Recognition of an AlpA family transcriptional regulator by an antibody Fv

A protein surface that mixes charged and nonpolar side chains poses an awkward problem for a binder. Covering its hydrocarbon is favorable, but covering its charges strips them of water, a cost that must be repaid by well-placed polar partners. This AlpA family transcriptional regulator presented such a surface, with arginine, lysine, histidine and aspartate lying among aliphatic residues on helices and adjoining loops. All structures and binding effects described here were computed, and none was measured.

The target sequence was: MNDLMTLADIAIMNKCSERHARDVLVKLPGFPGEAPTSTPRNRLWLRSEVRAFIHRKPAQITHIRLKAA

The starting antibody Fv was: VH: QVQLQQSGPGLVKPSQTLSLTCGISGDSITSISYYWNWLRQSPSRGLEWLGRTLYVSEWYNDYAVSMKSRITINPDTSRNQFSLQLNSVTPEDTAVYYCARFETDPNGGGVDYFDVWGRGTLVTVSS VL: QSVLTQPPSASGTPGQRVTISCSGSSSNIGSSSVNWYQQVPGKPPKLLIYYNNKRASGVSDRFSGSKSGTSASLAISGLQSEDEADYYCEADDSSLSGDVFGGGTKLTVL

Predicted starting complex, target first:
């Protein structure tokens, strides 16, 4: 429970809008699944898993976005 | 540079389906970080977001609650375009319709806005 | 009726400072950033301010934005005749899962 993150918490950690976290970030390949305690009205993720994803080498995902732009 | 080219008829009869197409040049419709949107504008309603399509490993669509029962947005990757279908139109659907790209980039310091717009298409719904 | 509320018109004389308000709710402005768009007649909207107070590329520093609680404000200092346009605020609305706009403000330079 103490290690659970909401979409707002994920957005703060990733330094993006909650809209981006909701619509893009959590849908990216490799983004962790929701925690067992997650519900549709209160979506939750494990902090350790989200932190591992966000602090991984994101060059592949960033590179794709930069090329598209 | 990215450009959006709109096409479709400007006159539609009540109860028929409004159909518009937006072609994309200078970018791919599957580019991550971009939402592809339809909006409309009328004197009585101002700017109104209708819906969007986006690709994140698969296609996702979101529609305005007021439009959900009548709207479909379809991406077409082979033609690099996306379409709007609005069923059962009435004169209240008369508006200038825009397609627009919405850019979101977590590394861009708050980039989260509509950055490229089509020229607009006036669609009149009248007998 | 627009979800975000703006005054329908605003006016000022050249050189003056004008503000345009945008009022929303906890589900939109209260929980997300606000963008502002300028629309010259006959053209599509153009991004002016994003993330509450950041100017888009090429936008004069006469334009500034702010947000407090569930309200946002666009300020234009040193008003010029070319500032005559319609101005729209925009934000994400979590309860509607989509974008909401203000009704627009027509700015007249007297």
């Amino acid at each position: 429970m103490n290690d659970l993150m909401t979409l707002a918490d994920i957005a703060i950690m990733n330094k993006c809008s909650e809209r981006h976290a909701r619509d893009v970030l959590v849908k990216l390949p490799g983004f962790p699944g929701e925690a067992p305690t997650s519900t549709p009205r209160n979506r939750l993720w494990l902090r350790s898993e989200v932190r591992a994803f966000i602090h991984r080498k994101p060059a592949q995902i960033t590179h794709i976005r930069l090329k598209a732009a | 540079q990215v450009q959006l080219q709109q096409s479709g008829p400007g006159l539609v009869k009540p109860s028929q389906t409004l159909s518009l197409t937006c072609g994309i040049s200078g970018d791919s419709i599957t580019s991550i970080s971009y939402y592809w949107n339809w909006l409309r504008q009328s004197p009585s309603r101002g700017l109104e977001w209708l819906g969007r399509t986006l690709y994140v490993s698969e296609w996702y669509n979101d529609y305005a609650v007021s439009m959900k029962s009548r709207i479909t947005i379809n991406p077409d990757t082979s033609r690099n375009q996306f379409s709007l279908q609005l069923n059962s139109v009435t004169p209240e659907d008369t508006a200038v319709y825009y397609c627009a790209r919405f850019e979101t980039d977590p590394n861009g310091g708050g980039v989260d806005y509509f950055d490229v717009w089509g020229r607009g298409t006036l669609v009149t719904v009248s007998s | 009726q627009s979800v975000l509320t703006q005054p329908p018109s605003a006016s000022g004389t050249p050189g003056q400072r004008v503000t345009i308000s945008c009022s929303g709710s906890s589900s939109n402005i209260g929980s997300s950033s606000v963008n502002w768009y300028q629309q010259v007649p006959g053209k599509p909207p153009k991004l002016l301010i994003y993330y509450n107070n950041k100017r888009a590329s090429g936008v004069s520093d006469r334009f500034s934005g702010s947000k407090s609680g569930t309200s946002a404000s666009l300020a234009i200092s040193g008003l010029q005749s070319e500032d005559e346009a319609d101005y729209y605020c925009e934000a994400d609305d979590s309860s509607l899962s989509g974008d909401v706009f203000g009704g627009g403000t027509k700015l007249t330079v007297l």

Residues are numbered sequentially along each chain, not by an antibody convention. Those marked heavy or light belong to the antibody, and all others to the target. Each variant was compared with the parent sequence, meaning the best design up to that point. The starting antibody could not be placed reliably on the target.

The first variant carried heavy T104S, which removed a methyl group from a CDR-H3 threonine with no assignable contacts. The mutation seemed to leave predicted affinity about intact. The binding mode remained undefined, and the parent sequence was kept.

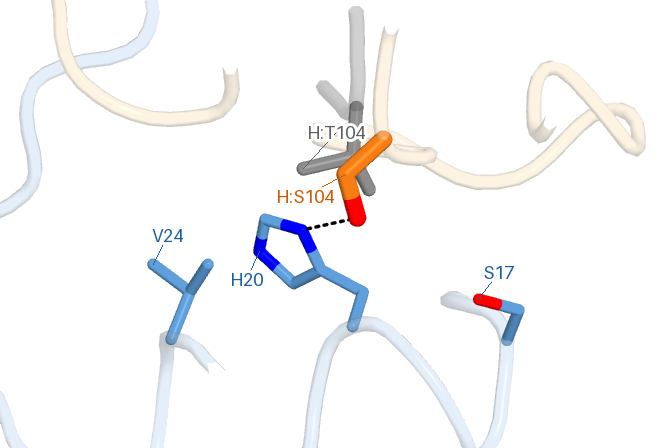
Heavy T104S near Ser17, His20 and Val24, with the old side chain in gray, the new one in orange and target residues in blue. Throughout, dashed lines are the polar contacts of just the one model drawn; only those that persist from model to model count as bonds in the text.

Heavy P106S replaced a proline in the same loop, likewise without known partners. When modeled, it appeared to enhance binding, and it entered the parent sequence. A defined complex emerged, with heavy Ser106 resting against His20. Proline restricts the backbone and lacks an amide hydrogen, so serine may have let the loop adopt a shape better suited to the target.

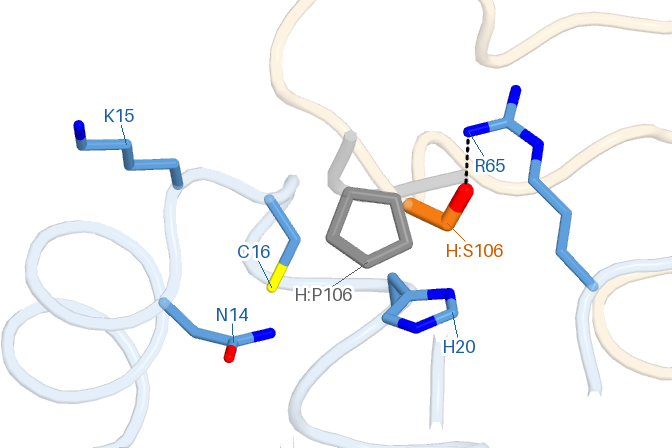
Heavy P106S with Asn14, Lys15, Cys16, His20 and Arg65.

Heavy N107G removed the neighboring side chain, which only grazed Lys15. The prediction was approximate parity in affinity, and the mutation was set aside. Glycine grazed Lys15 too, while the hydrogen bond from heavy Thr104 moved from the side chain of His20 to its backbone. The asparagine apparently contributed little.

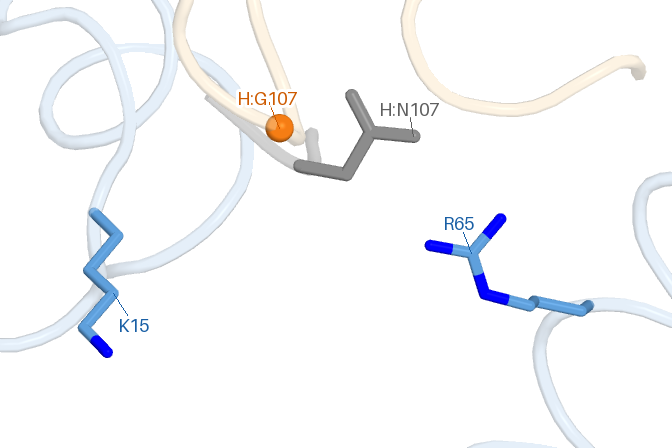
Heavy N107G with Lys15 and Arg65.

The next variant combined heavy S33H, Y35H and S106Q with light D99Q. Heavy Ser33 had brushed His20 and Val24, and heavy Ser106 had lain against His20. Heavy Tyr35 had contacted Arg19 and Asp23, hydrogen bonding to the latter, and light Asp99 had formed a salt bridge with Arg19. With these mutations, the complex was expected to be far less stable. No dependable binding mode remained. Shortening the tyrosine and neutralizing the aspartate were plausible causes, although neither was tested alone.

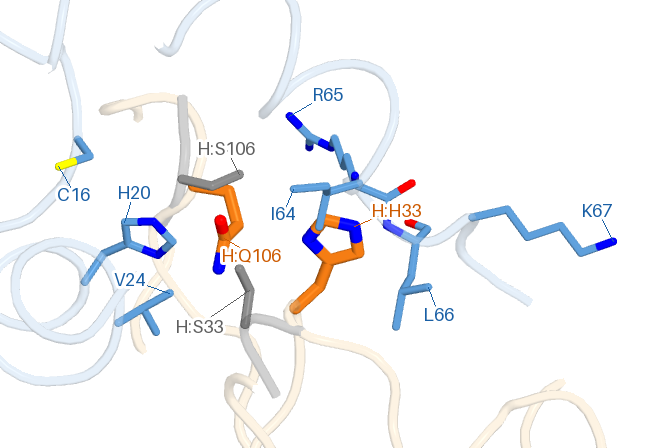
Heavy S106Q and S33H, overlaid on the parent's pose, with target residues including His20, Val24 and Arg65.

Heavy G26S and G108R were made together with light D92R. Heavy Gly26 had no lasting contact, heavy Gly108 shared a backbone hydrogen bond with Lys15, and light Asp92 formed salt bridges with Arg19 and Arg22. The combination seemed to diminish predicted affinity sharply, and the antibody could no longer be placed. An arginine facing the target's arginines would turn attraction into repulsion, though losing the flexible heavy Gly108 may also have mattered.

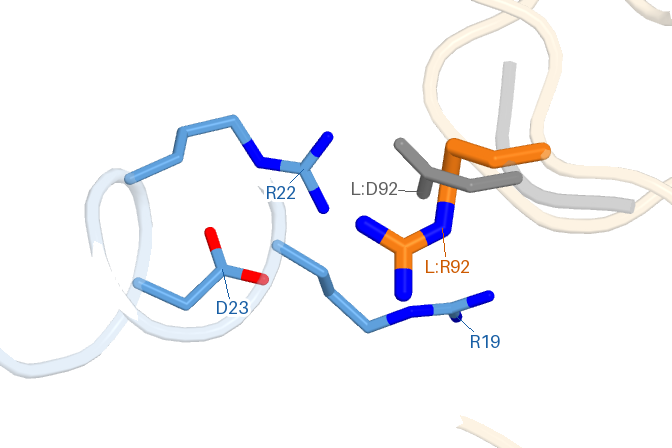
Light D92R, overlaid on the parent's pose, with Arg19, Arg22 and Asp23.

Another variant carried heavy Y34F, Y35R and D105T. Heavy Tyr34 had just reached Ala68, heavy Tyr35 had lain against Arg19 and hydrogen bonded to Asp23, and heavy Asp105 had met Ser17 through a backbone hydrogen bond. In the model, the set appeared to impair binding, leaving the geometry uncertain. Arginine at heavy position 35 might have paired with Asp23, but it would also have brought positive charge beside Arg19. Its share of the loss could not be separated.

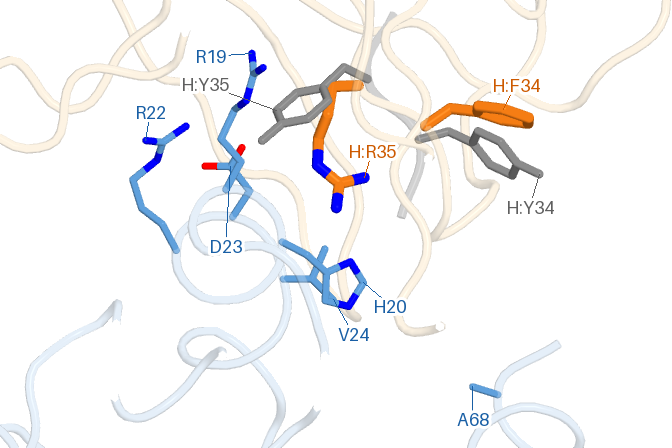
Heavy Y35R and Y34F with target residues including Arg19, Asp23 and Ala68.

Heavy T104S was then combined with heavy S31T and Y113N. Heavy Thr104 now touched and hydrogen bonded to His20, whereas heavy Ser31 and Tyr113 had no persistent partners. The predicted result was a gain in affinity, and all three mutations joined the parent sequence. Heavy Ser104 preserved the interactions with His20, heavy Thr31 lightly touched Lys67, and heavy Asn113 stayed clear of the target. Heavy Tyr35 gained contact with Val24, while heavy Asp105 lost its packing against Ser17. These small shifts did not clearly explain the gain.

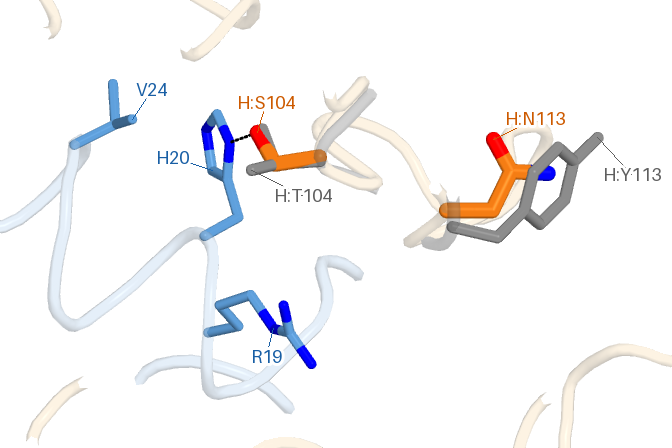
Heavy T104S and Y113N with Arg19, His20 and Val24.

Light D92L replaced the CDR-L3 aspartate that lay against Arg19 and paired with Arg22. With this mutation, the complex was predicted to be less stable. Leucine still touched Arg19, but the salt bridge to Arg22 disappeared, as did that between heavy Asp112 and Arg19. Since the mutation stood alone, it suggested that nonpolar contact could not substitute for the carboxylate.

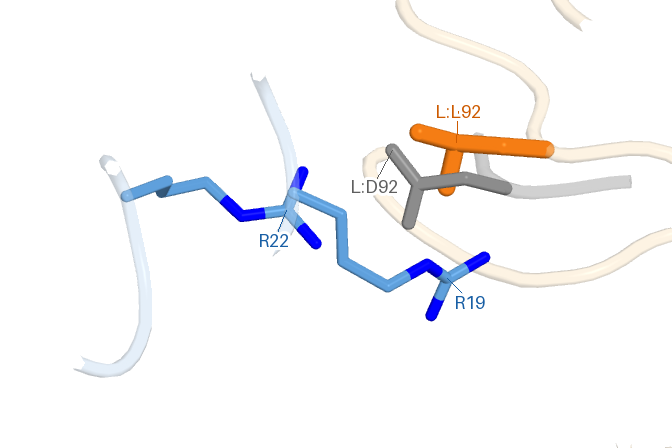
Light D92L with Arg19 and Arg22.

Heavy L54K, F102W, N107W and D112Y came next. Heavy Leu54 had adjoined Asp23, heavy Phe102 had adjoined Arg19, and heavy Asn107 had skimmed Lys15 and Cys16. Heavy Asp112 had hydrogen bonded to Ser17 and formed a salt bridge with Arg19. The mutations seemed to diminish computed affinity greatly, and no credible arrangement was found. Larger aromatic groups may have crowded CDR-H3, and the variant also lost an acidic partner for Arg19.

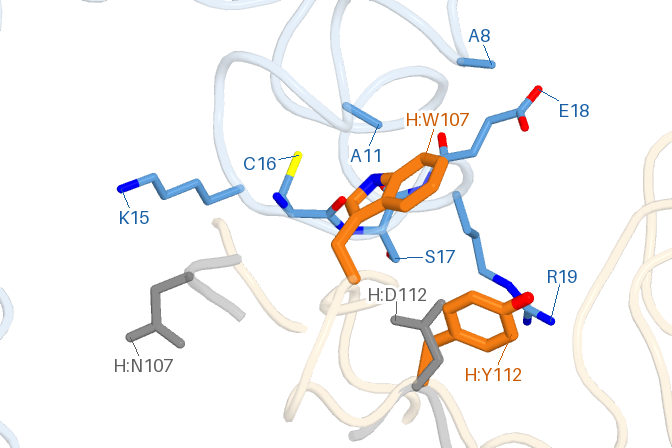
Heavy D112Y and N107W, overlaid on the parent's pose, with target residues including Lys15, Ser17 and Arg19.

Heavy L54K was also tried with heavy V56E, heavy D105V and light D92E. Besides the contact of heavy Leu54 with Asp23, this involved heavy Val56 against Val24, Lys27 and Leu28, the backbone bond of heavy Asp105 to Ser17, and light Asp92 beside Arg19 and Arg22. The modeled variant appeared to bind far more weakly, with no settled orientation. Burying glutamate against a largely nonpolar patch may have been costly. Light D92E preserved the charge, but its own effect remained unknown.

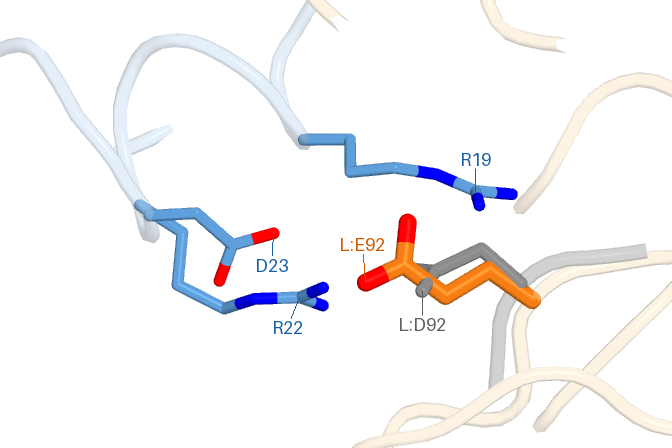
Light D92E, overlaid on the parent's pose, with Arg19, Arg22 and Asp23.

Heavy N107G was examined again in the current parent sequence, where the asparagine made slight contact with Lys15 and Cys16. This time the prediction was a gain in affinity, and glycine was carried forward. It kept the same slight contacts, while heavy Asp105 regained its packing against Ser17 and heavy Gly108 lost its backbone bond to Lys15. Glycine may have eased the turn of the loop, but the earlier parity indicated that any benefit depended on the surrounding sequence.

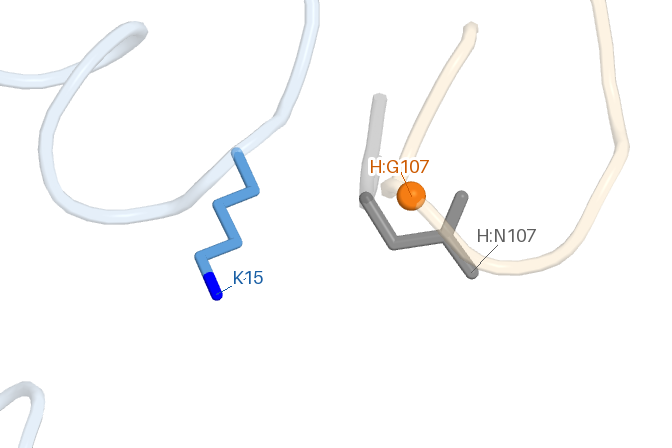
Heavy N107G with Lys15, the previous antibody overlaid on the variant's pose.

Heavy V56W, S57F and D112A formed the next variant. Heavy Val56 had nestled against Val24, Lys27 and Leu28, heavy Ser57 against Pro29, and heavy Asp112 against Arg19 with a hydrogen bond to Ser17. The resulting complex was expected to be much less stable, and its structure was left undetermined. The aromatic rings may have been too large for the space CDR-H2 occupied, and alanine could not supply a side-chain hydrogen bond.

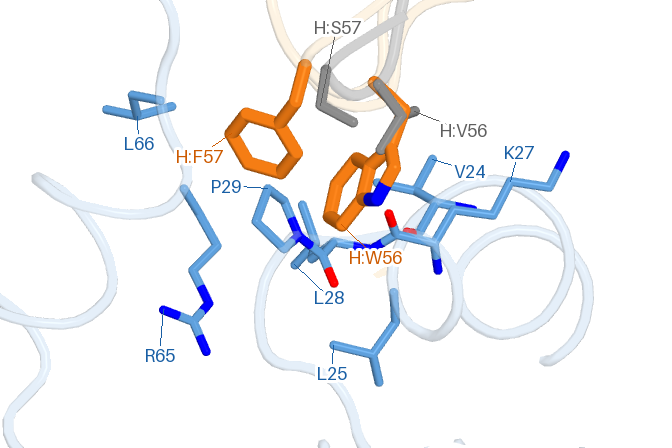
Heavy V56W and S57F, overlaid on the parent's pose, with target residues including Val24, Lys27, Leu28 and Pro29.

Heavy V111L lengthened a CDR-H3 side chain that had no sustained contact with the target. It seemed to diminish predicted affinity and was not retained. Leucine also stayed away from the target, but light Glu90 lost a salt bridge with Arg19, while heavy Gly108 recovered its bond to Lys15. The effect was presumably indirect, through the shape of the loop.

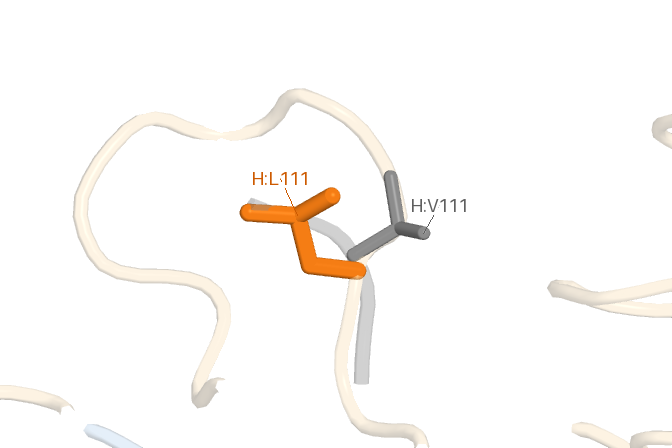
Heavy V111L, with no target residue near enough to be drawn.

Heavy S28N and L54E were combined with light D92Q. Heavy Ser28 had no regular partner, heavy Leu54 adjoined Asp23, and light Asp92 touched Arg19 and paired with Arg22. When modeled, the set appeared to impair binding severely, and no reliable complex formed. Glutamate would have faced the like charge of Asp23, and glutamine would have forfeited the salt bridge, so either could have contributed.

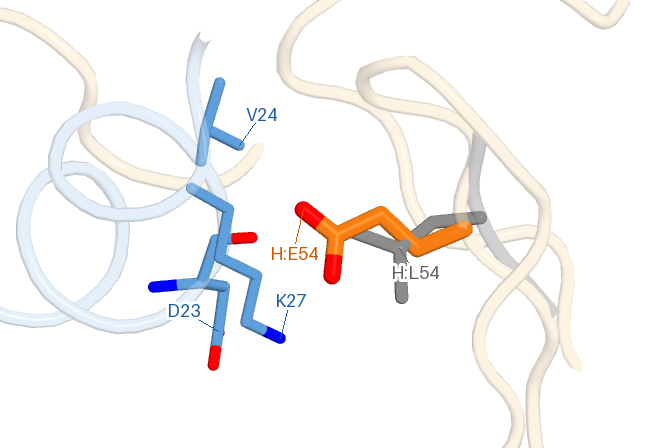
Heavy L54E, overlaid on the parent's pose, with Asp23, Val24 and Lys27.

Heavy V111L reappeared alongside heavy S33G, F102I and G109V. Heavy Ser33 had brushed His20, heavy Phe102 had lain against Arg19, and heavy Gly109 and Val111 had no stable contacts. A gain in affinity was predicted, and all four mutations entered the parent sequence. Heavy Gly33 grazed Val24, heavy Ile102 only grazed Arg19, and heavy Val109 and Leu111 remained off the target. Heavy Tyr35 gave up Val24 to lie against Arg19 and hydrogen bond to it, perhaps using room vacated by the phenylalanine. There were apparent costs as well, since heavy Arg52 approached the like-charged Arg19, heavy Ser104 lost its packing against His20, and light Glu90 lost its salt bridge. No single mutation could be credited, but heavy Leu111 was evidently tolerated in this company.

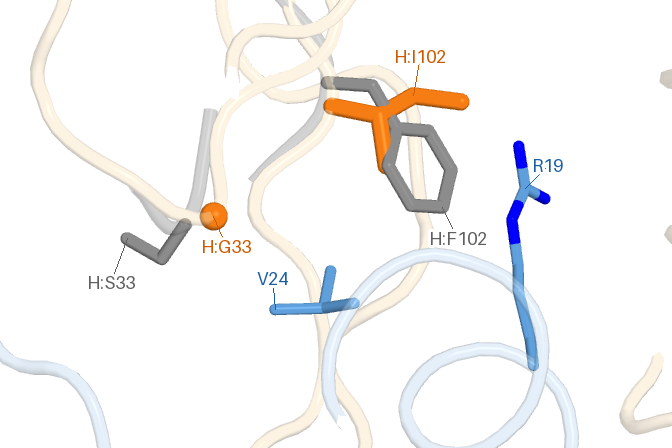
Heavy F102I and S33G with Arg19 and Val24, the previous antibody overlaid on the variant's pose.

Heavy I32S, Y60F and S106P altered residues that lay against Ile64, Lys27 and His20, respectively. With these mutations, the complex was predicted to be far less stable. Heavy Phe60 and Pro106 kept those partners, but heavy Ser32 left Ile64 and only brushed Arg65. The hydrogen bonds of heavy Tyr35 to Arg19 and heavy Gly108 to Lys15 were lost, and heavy Asp62 came near the like-charged Asp23. A stiffer CDR-H3 would agree with the earlier result at heavy position 106, although the lost nonpolar contact could also have contributed.

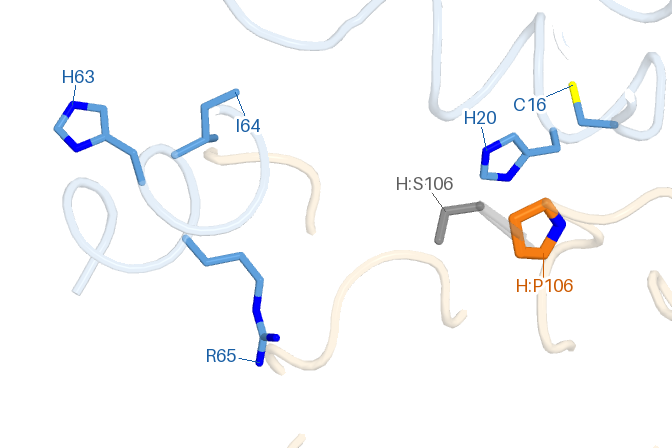
Heavy S106P with Cys16, His20, His63, Ile64 and Arg65.

The best design was therefore the parent sequence carrying heavy S31T, S33G, F102I, T104S, P106S, N107G, G109V, V111L and Y113N, with the light chain unchanged. It was predicted to bind far better than the starting antibody, although confidence in its interface was only moderate.

Its sequence was: VH: QVQLQQSGPGLVKPSQTLSLTCGISGDSITTIGYYWNWLRQSPSRGLEWLGRTLYVSEWYNDYAVSMKSRITINPDTSRNQFSLQLNSVTPEDTAVYYCARIESDSGGVGLDNFDVWGRGTLVTVSS VL: QSVLTQPPSASGTPGQRVTISCSGSSSNIGSSSVNWYQQVPGKPPKLLIYYNNKRASGVSDRFSGSKSGTSASLAISGLQSEDEADYYCEADDSSLSGDVFGGGTKLTVL

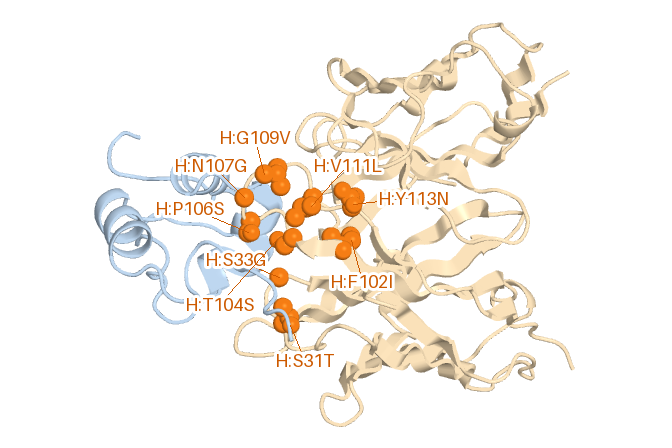
The final complex, with the target in pale blue, the antibody in pale orange and side chains that differ from the start as orange spheres.

The predictions favored a binder that met Arg19 and Arg22 with carboxylates, supplied by light Asp92 and, for Arg19, light Asp99. Heavy Tyr35 hydrogen bonded to both Arg19 and Asp23, and heavy Arg52 paired with Asp23 despite lying near the target's arginines. In CDR-H3, small residues were favored, with heavy Ser104 and Ser106 at His20 and glycine at heavy position 107. The backbones of heavy Asp105 and Gly108 bonded to Ser17 and Lys15, and heavy Asp112 also engaged Ser17. Around this polar center, heavy Leu54 met Asp23, heavy Val56 covered Val24, Lys27 and Leu28, heavy Ser57 and Tyr60 met Pro29 and Lys27, heavy Ile32 met Ile64, and heavy Thr31 and Tyr34 met Leu66.

The clearest things to avoid, on these predictions, were loss of the charge at light position 92 and proline at heavy position 106. Less certainly, because the mutations came in groups, the predictions disfavored replacing heavy Tyr35 or Asp112, placing charges at heavy positions 54 and 56, and adding bulky aromatic side chains where CDR-H2 and CDR-H3 approached the target.